Scientist: The target is a Shewanella protein of the arsenate reductase family, or possibly one domain of it: MPQCEQNQCVPTAPRDRSIILTLFGIKNCDTVRKARKWIETHQLSVNFHDFREDGLAEKDLQHWCQIAGWETVFNKRSTSFRALSDADKANIDQAKAIQLMLTHPTLIKRPVLVVGEQVLVGFNEAEYKKAFSL

The starting antibody Fv, numbered sequentially along each chain, is: VH: QVQLVQSGAEVKKPGASVKVSCKASGYTFTGSVYHWVRQAPGQGLEWMGRINPLFNVIKYAPRLQDRVTMTRDTSTSTVYMELSSLRSEDTAVYYCASINRYSAYWGQGTTVTVSS VL: DVVMTQSPLSLPVTLGQPASISCKSSQSLLKNDGLPGLNWFQQRPGQSPRRLIYQVSVRDPGVPDRFSGSGSGTDFTLKISRVEAEDVGVYYCLQILPNLSLFGQGTRLEIK

Backbone model:
């Protein structure tokens, strides 16, 4: 039961009060590199989760889709999407998108940044500044 | 939930090879990274390597890299560890483990006994 | 080569008392990417290991809050605030790095 007042979670006793600040992606992706460089330049402490090294949890995809919307997370404009079968491309909803992303992580629009209760998809400097109160 | 079921116990002679399987069920196989860990009788845990089966990204413990091969079969949701040129000191329980940021699941272990 | 050293190797504890287990790296393990990949595992007698803590201080689901992890650089600690009978077993740290992982030697916790 986190207590959040005025955009802050301020615990009075030790408990699981914070979401680990995490940037998700594939290390060598251009937008992921840009986001990581921006984070380093601003001396921010953010954990990096590489899908190839660290895997991909369905719970993370469910969380991102719940907060940001599956259409925002799912990259229909990728070469990975164009390589899918016609059956896979048809009638995609959230459940199907999550299953496709679990088996084809390159369908995930990258990076995904989790900061507090926010999920930012793709790298946008203005949105990052806002999320980190800069 | 993930369940990891390993192949049965093996008795081998020195110089032989052993291949242990670890079949995942109850969750998406390709979303996890699988570790192999062994434990000799009365000893601690020794990390042998890991595989991400979706990308086929494999890292081996340096001490074992010349003798260990890790593979996977995505169609059967199975990862494998093969250890060659067996010695008596390779006698151990061999574990597979699926490790991610929310949970870590372990197989039941496979006893491999190397004796002449 | 990086070596993970645990102490103590044997830890007799009175029920209800705190316990502390140290894991030290021969080299700093903090990465440019932020938090180190240090995990703590428990192995009860006759069982497969179970993870307690990942990323230094984050408890796995279902792990009681009497377990806590801390540390940075080369020095990491697992604490049990009040030892219970079910805590008997061997505790291992595991450092997960991009290219390798290493276990400590293990700490046997016993009720005296």

Where does it sit?

Colleague: The heavy chain's loops cover target residues Phe51 to Asp60, plus Phe24, His49, Thr103 and Pro105. The light chain reaches target Arg36 and Phe48. All structures and binding changes here are computed, with no measurement to confirm them.

Scientist: With that as the reference, what about heavy phenylalanine 55 to glutamate and heavy arginine 101 to isoleucine?

Colleague: Phe55 rests against target Phe51, Arg52 and Pro105. Arg101 lies on target Phe24 and His49 and forms a salt bridge with Asp60. The result is a large predicted loss, with no reliable placement. Burying a charge in a largely nonpolar patch could be costly, as could losing the salt bridge.

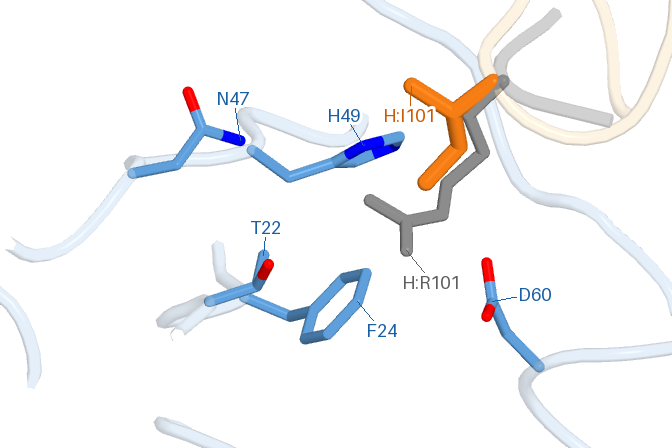
Heavy arginine 101 to isoleucine, overlaid on the reference pose near target Phe24, His49 and Asp60, with the old side chain gray, the new orange and target residues blue. Dashes in these pictures mark polar contacts in a single prediction; the discussion ignores those that don't recur across predictions.

Scientist: And heavy arginine 101 to lysine with heavy tyrosine 102 to aspartate?

Colleague: Beside Arg101, Tyr102 contacts target Ala57, Lys59 and Asp60, hydrogen bonding to the last. This design ranks far worse, and its position is uncertain. Lysine keeps the charge but lacks arginine's flat end, while aspartate may repel Asp60.

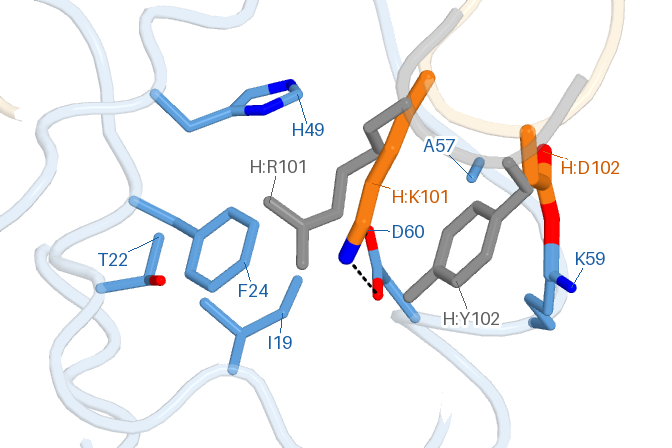
Heavy arginine 101 to lysine and tyrosine 102 to aspartate, with target Phe24, His49, Lys59 and Asp60.

Scientist: In CDR-H1, how about heavy glycine 31 to phenylalanine and heavy valine 33 to tyrosine?

Colleague: Gly31 makes a backbone hydrogen bond with target Leu56, and Val33 touches target Asp54. The pair is expected to hurt badly, and no convincing complex emerges. Aromatic rings may not fit where the backbones approach so closely.

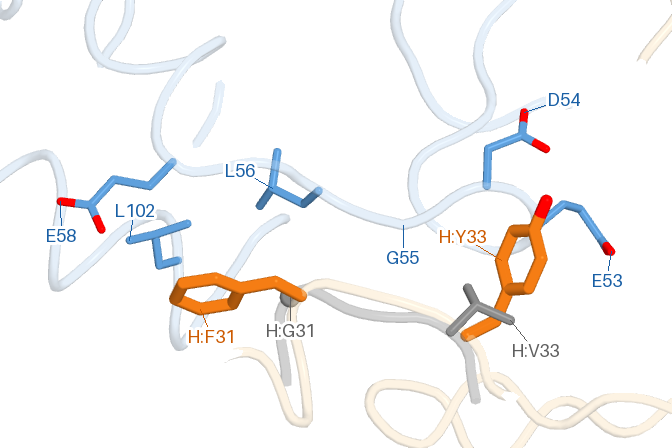
Heavy glycine 31 to phenylalanine and valine 33 to tyrosine, with target Asp54, Gly55 and Leu56.

Scientist: What of heavy glycine 31 to serine with heavy tyrosine 102 to leucine?

Colleague: Those are the contacts with target Leu56 and with Ala57, Lys59 and Asp60. By the model, this design is much less likely to bind, and it finds no settled position. Leucine cannot supply tyrosine's hydrogen bond, and even serine might crowd position 31, but their effects can't be separated.

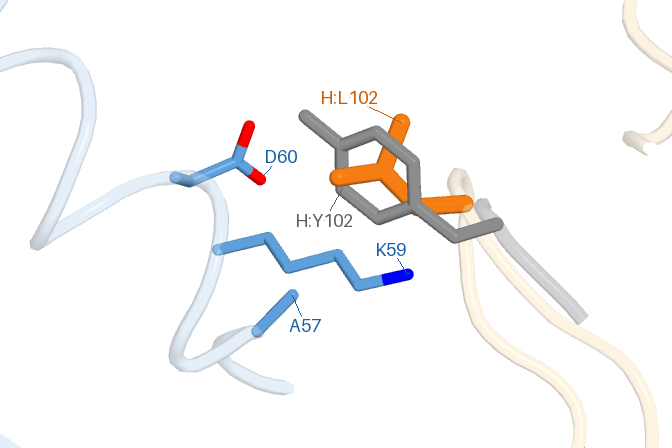
Heavy tyrosine 102 to leucine, with target Ala57, Lys59 and Asp60.

Scientist: Suppose we take heavy glycine 31 to methionine and heavy phenylalanine 55 to glutamine.

Colleague: Gly31 meets target Leu56, and Phe55 covers the patch around target Phe51 and Pro105. The predicted loss is large, leaving no trustworthy structure. Methionine adds bulk at a close approach, and polar glutamine probably substitutes poorly for a ring.

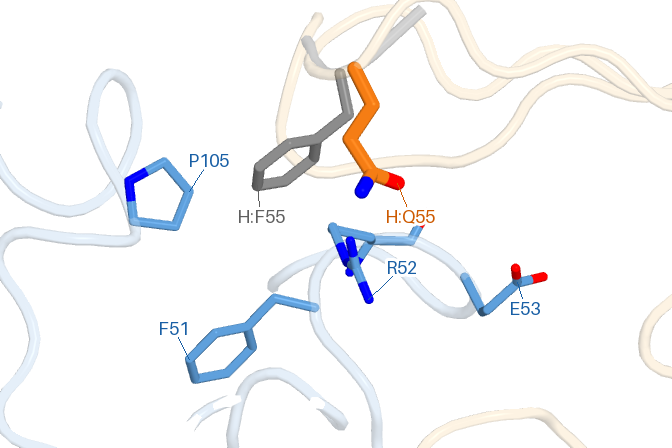
Heavy phenylalanine 55 to glutamine, overlaid on the reference pose by target Phe51, Arg52 and Pro105.

Scientist: How do heavy phenylalanine 55 to valine and heavy tyrosine 102 to isoleucine fare?

Colleague: The original rings lie against target Phe51, Arg52 and Pro105, and Ala57, Lys59 and Asp60, respectively. The design ranks far worse and cannot be placed with confidence. Both replacements are hydrophobic, so reach, flatness or tyrosine's hydroxyl may be what is missing.

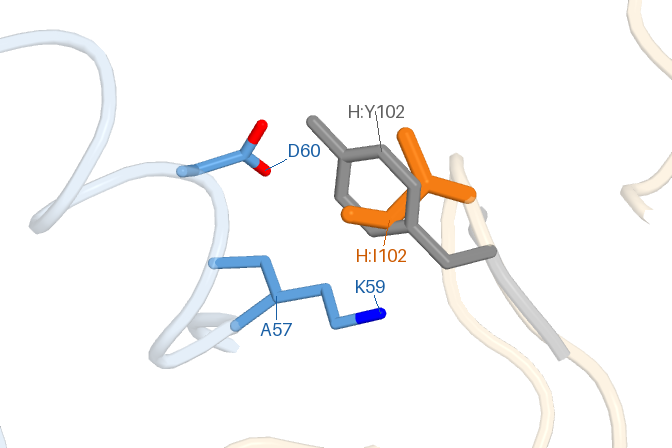
Heavy tyrosine 102 to isoleucine beside target Ala57, Lys59 and Asp60.

Scientist: What about heavy arginine 101 to phenylalanine and heavy tyrosine 102 to serine?

Colleague: Both original residues engage target Asp60, with Arg101 also covering Phe24 and His49. This is expected to hurt greatly, and the binding geometry is unresolved. Phenylalanine cannot form a salt bridge, and serine's hydroxyl probably falls short of where tyrosine's sits.

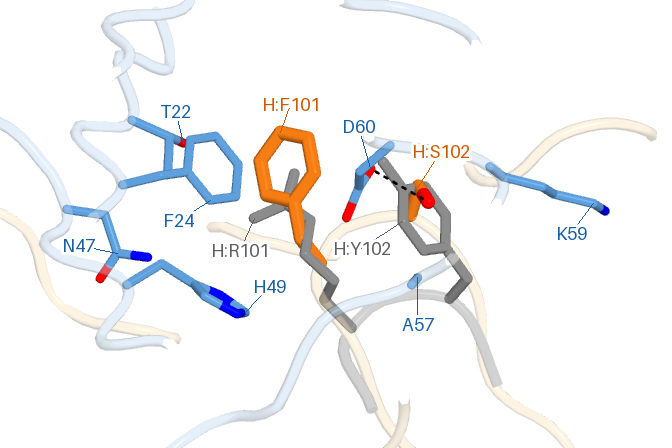
Heavy arginine 101 to phenylalanine and tyrosine 102 to serine, with target Phe24, His49 and Asp60.

Scientist: And heavy valine 33 to histidine with light aspartate 33 to glutamate?

Colleague: Heavy Val33 touches target Asp54, while light Asp33 pairs with target Arg36 and lies against Phe48. The model finds binding much less likely and offers no dependable arrangement. Glutamate preserves the charge, so crowding by histidine is plausible, though untested alone.

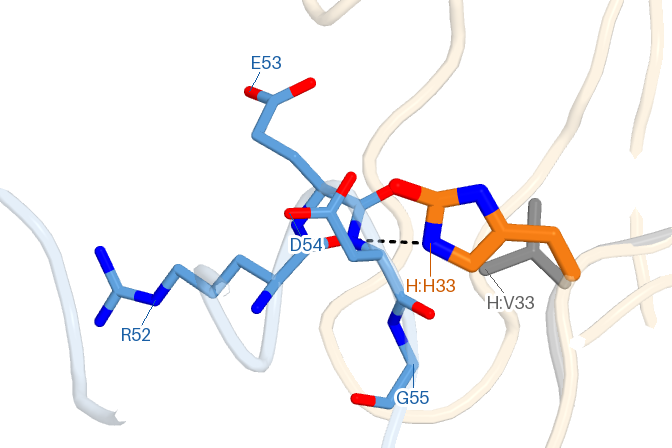
Heavy valine 33 to histidine near target Glu53, Asp54 and Gly55.

Scientist: In CDR-H2, what about heavy asparagine 52 to aspartate with heavy phenylalanine 55 to glutamine?

Colleague: Asn52 hydrogen bonds to the backbone of target Phe51 and Arg52, residues Phe55 also touches. A large loss is predicted, with no clear docking position. Aspartate lacks the amide that can donate to backbone carbonyls, and the neighbouring ring goes too, so either could be responsible.

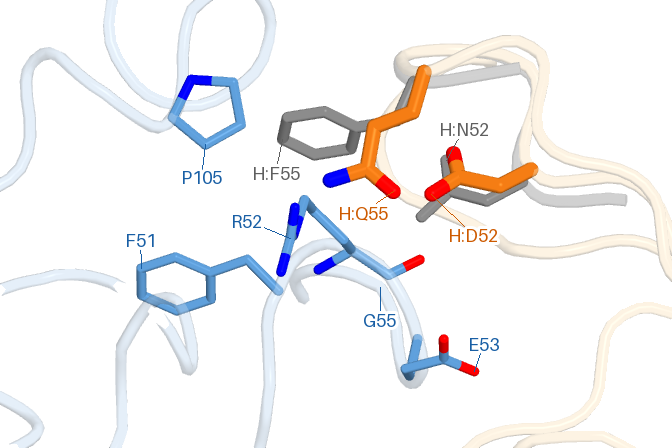
Heavy asparagine 52 to aspartate and phenylalanine 55 to glutamine, overlaid on the reference pose by target Phe51, Arg52 and Pro105.

Scientist: What does heavy valine 57 to histidine do?

Colleague: Val57, also in CDR-H2, only grazes target Arg52 and Glu53. The replacement gives a predicted gain, and this design becomes the reference. His57 sits against both residues, probably because its larger, polar ring spans the gap and suits charged neighbours.

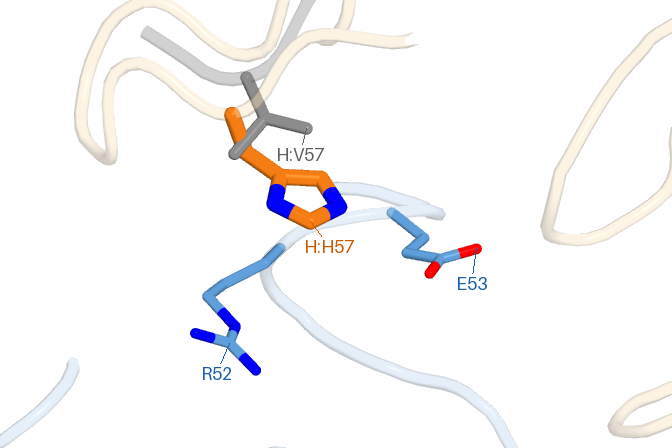
Heavy valine 57 to histidine beside target Arg52 and Glu53.

Scientist: From there, how about heavy asparagine 52 to aspartate and light leucine 35 to valine?

Colleague: Asn52 holds the backbone of target Phe51 and Arg52, and light Leu35 rests on target Asn47. The design ranks far worse than the reference, without a credible placement. Aspartate at 52 features in both this loss and an earlier one, which casts suspicion on it, though the shorter valine may contribute.

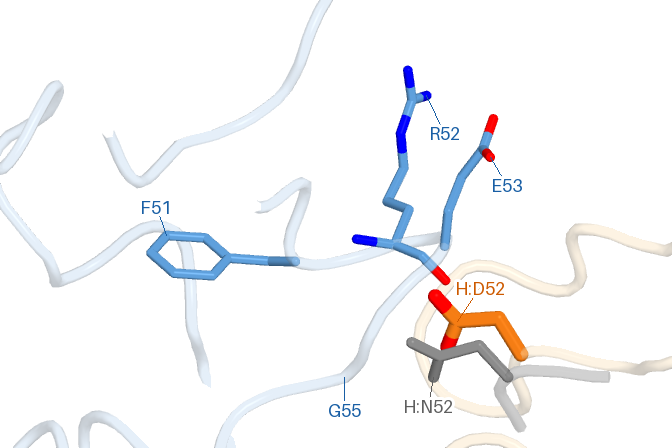
Heavy asparagine 52 to aspartate, overlaid on the reference pose near target Phe51, Arg52 and Glu53.

Scientist: And heavy tyrosine 102 to arginine alone?

Colleague: Tyr102 lies along target Ala57, Lys59 and Asp60, with its hydrogen bond to Asp60. The predicted loss is large. Arginine forms a salt bridge with Asp60 and still touches Lys59, but no longer covers Ala57. The ring's fit apparently matters more than a new charge pair, and positive Lys59 may be an unfavourable neighbour.

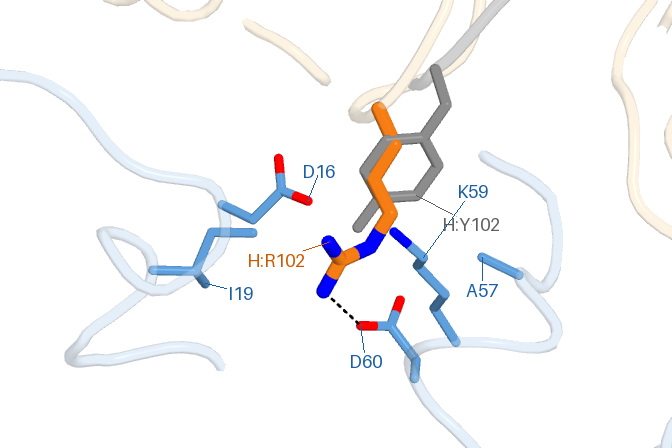
Heavy tyrosine 102 to arginine, with target Ala57, Lys59 and Asp60.

Scientist: In CDR-L1, what of light aspartate 33 to leucine and light leucine 35 to phenylalanine?

Colleague: In the reference, Asp33 bridges to target Lys27 and Arg36, and Leu35 touches target Asn47. The ranking is essentially unchanged, so the reference stays. The antibody shifts: Leu33 brushes Asn47, and Phe35 skims target Phe48, His49 and Asp54. Heavy Lys59 gains a salt bridge with target Glu53, perhaps offsetting those lost.

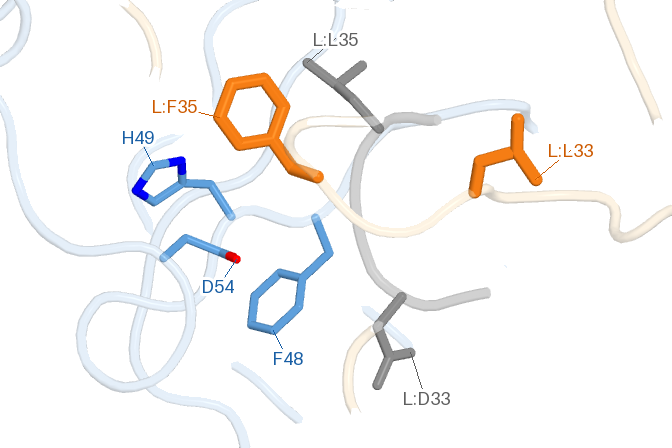
Light aspartate 33 to leucine and leucine 35 to phenylalanine, with the old binder overlaid on the new pose by target Phe48, His49 and Asp54.

Scientist: What about light proline 36 to lysine and light arginine 59 to aspartate?

Colleague: Neither Pro36 in CDR-L1 nor Arg59 in CDR-L2 contacts the target consistently. Together the replacements are expected to help, making this the reference. Lys36 forms a salt bridge with target Asp54 and hydrogen bonds to the backbone of Phe48, while Asp59 pairs with target Arg17. The pose moves, and light Leu35 leaves Asn47. Complementary charges probably explain the gain, though neither replacement can take sole credit.

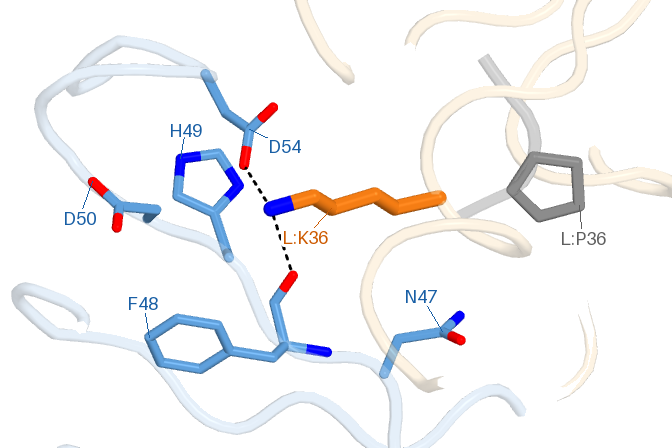
Light proline 36 to lysine near target Phe48 and Asp54.

Scientist: And light aspartate 33 to glutamine with light serine 57 to leucine?

Colleague: Asp33 pairs with target Lys27 and Arg36, while Ser57 in CDR-L2 hardly reaches target Arg17. By the model this design is more likely to bind, and it becomes the reference. Gln33 has no lasting contact, but Leu57 nestles among target Pro2, Cys9, Val10, Pro11 and Ile19. As the pose shifts, heavy Arg101 and Tyr102 reach target Arg17, and light Leu35 meets Cys9. Covering that hydrophobic cluster is a likely reason, although the replacements are only assessed together.

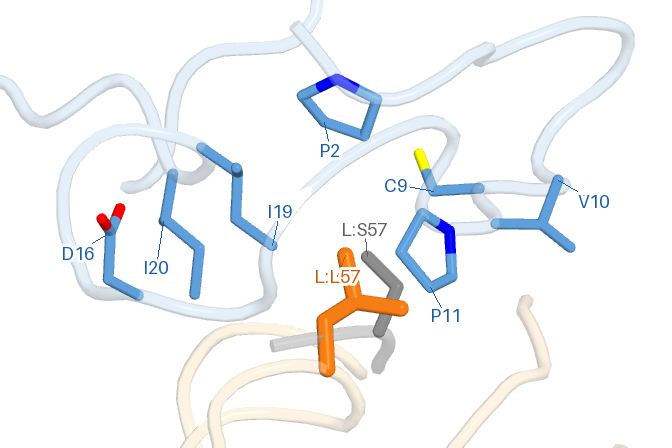
Light serine 57 to leucine among target Pro2, Cys9, Val10, Pro11 and Ile19.

Scientist: Which design is best overall?

Colleague: That one, which ranks far better than the start and has a confidently predicted interface. It carries heavy His57 and light Gln33, Lys36, Leu57 and Asp59: VH: QVQLVQSGAEVKKPGASVKVSCKASGYTFTGSVYHWVRQAPGQGLEWMGRINPLFNHIKYAPRLQDRVTMTRDTSTSTVYMELSSLRSEDTAVYYCASINRYSAYWGQGTTVTVSS VL: DVVMTQSPLSLPVTLGQPASISCKSSQSLLKNQGLKGLNWFQQRPGQSPRRLIYQVLVDDPGVPDRFSGSGSGTDFTLKISRVEAEDVGVYYCLQILPNLSLFGQGTRLEIK

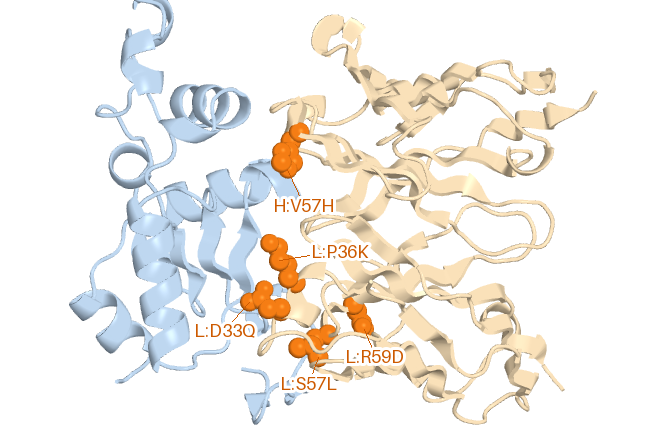
The final complex, with the target pale blue, the binder pale orange and side chains differing from the start as orange spheres.

Scientist: So what does this target want from a binder?

Colleague: The predictions favor keeping the heavy chain's core. That means aromatic Phe55 against target Phe51 and Pro105, Asn52's amide on the target backbone, Arg50 paired with target Glu53, and Arg101 and Tyr102 around target Asp60. Heavy 31 and 33 seem best left small. Among these, only Tyr102's importance rests on a single replacement; the rest is inferred from pairs or contacts.

The predicted gains come where contact is weak or absent. Heavy 57 suits a polar ring beside target Arg52 and Glu53. Light 36 suits a positive charge facing target Asp54, and light 57 a hydrophobic side chain near target Val10 and Ile19. Light 59 suits a negative charge near the target's arginines, pairing with Arg15 in the final model. The salt bridges of light Asp33 appear dispensable.

The predictions argue against bulk at heavy 31 and 33, aspartate at heavy 52, and giving up the rings at heavy 55 and 102 or the arginine at heavy 101.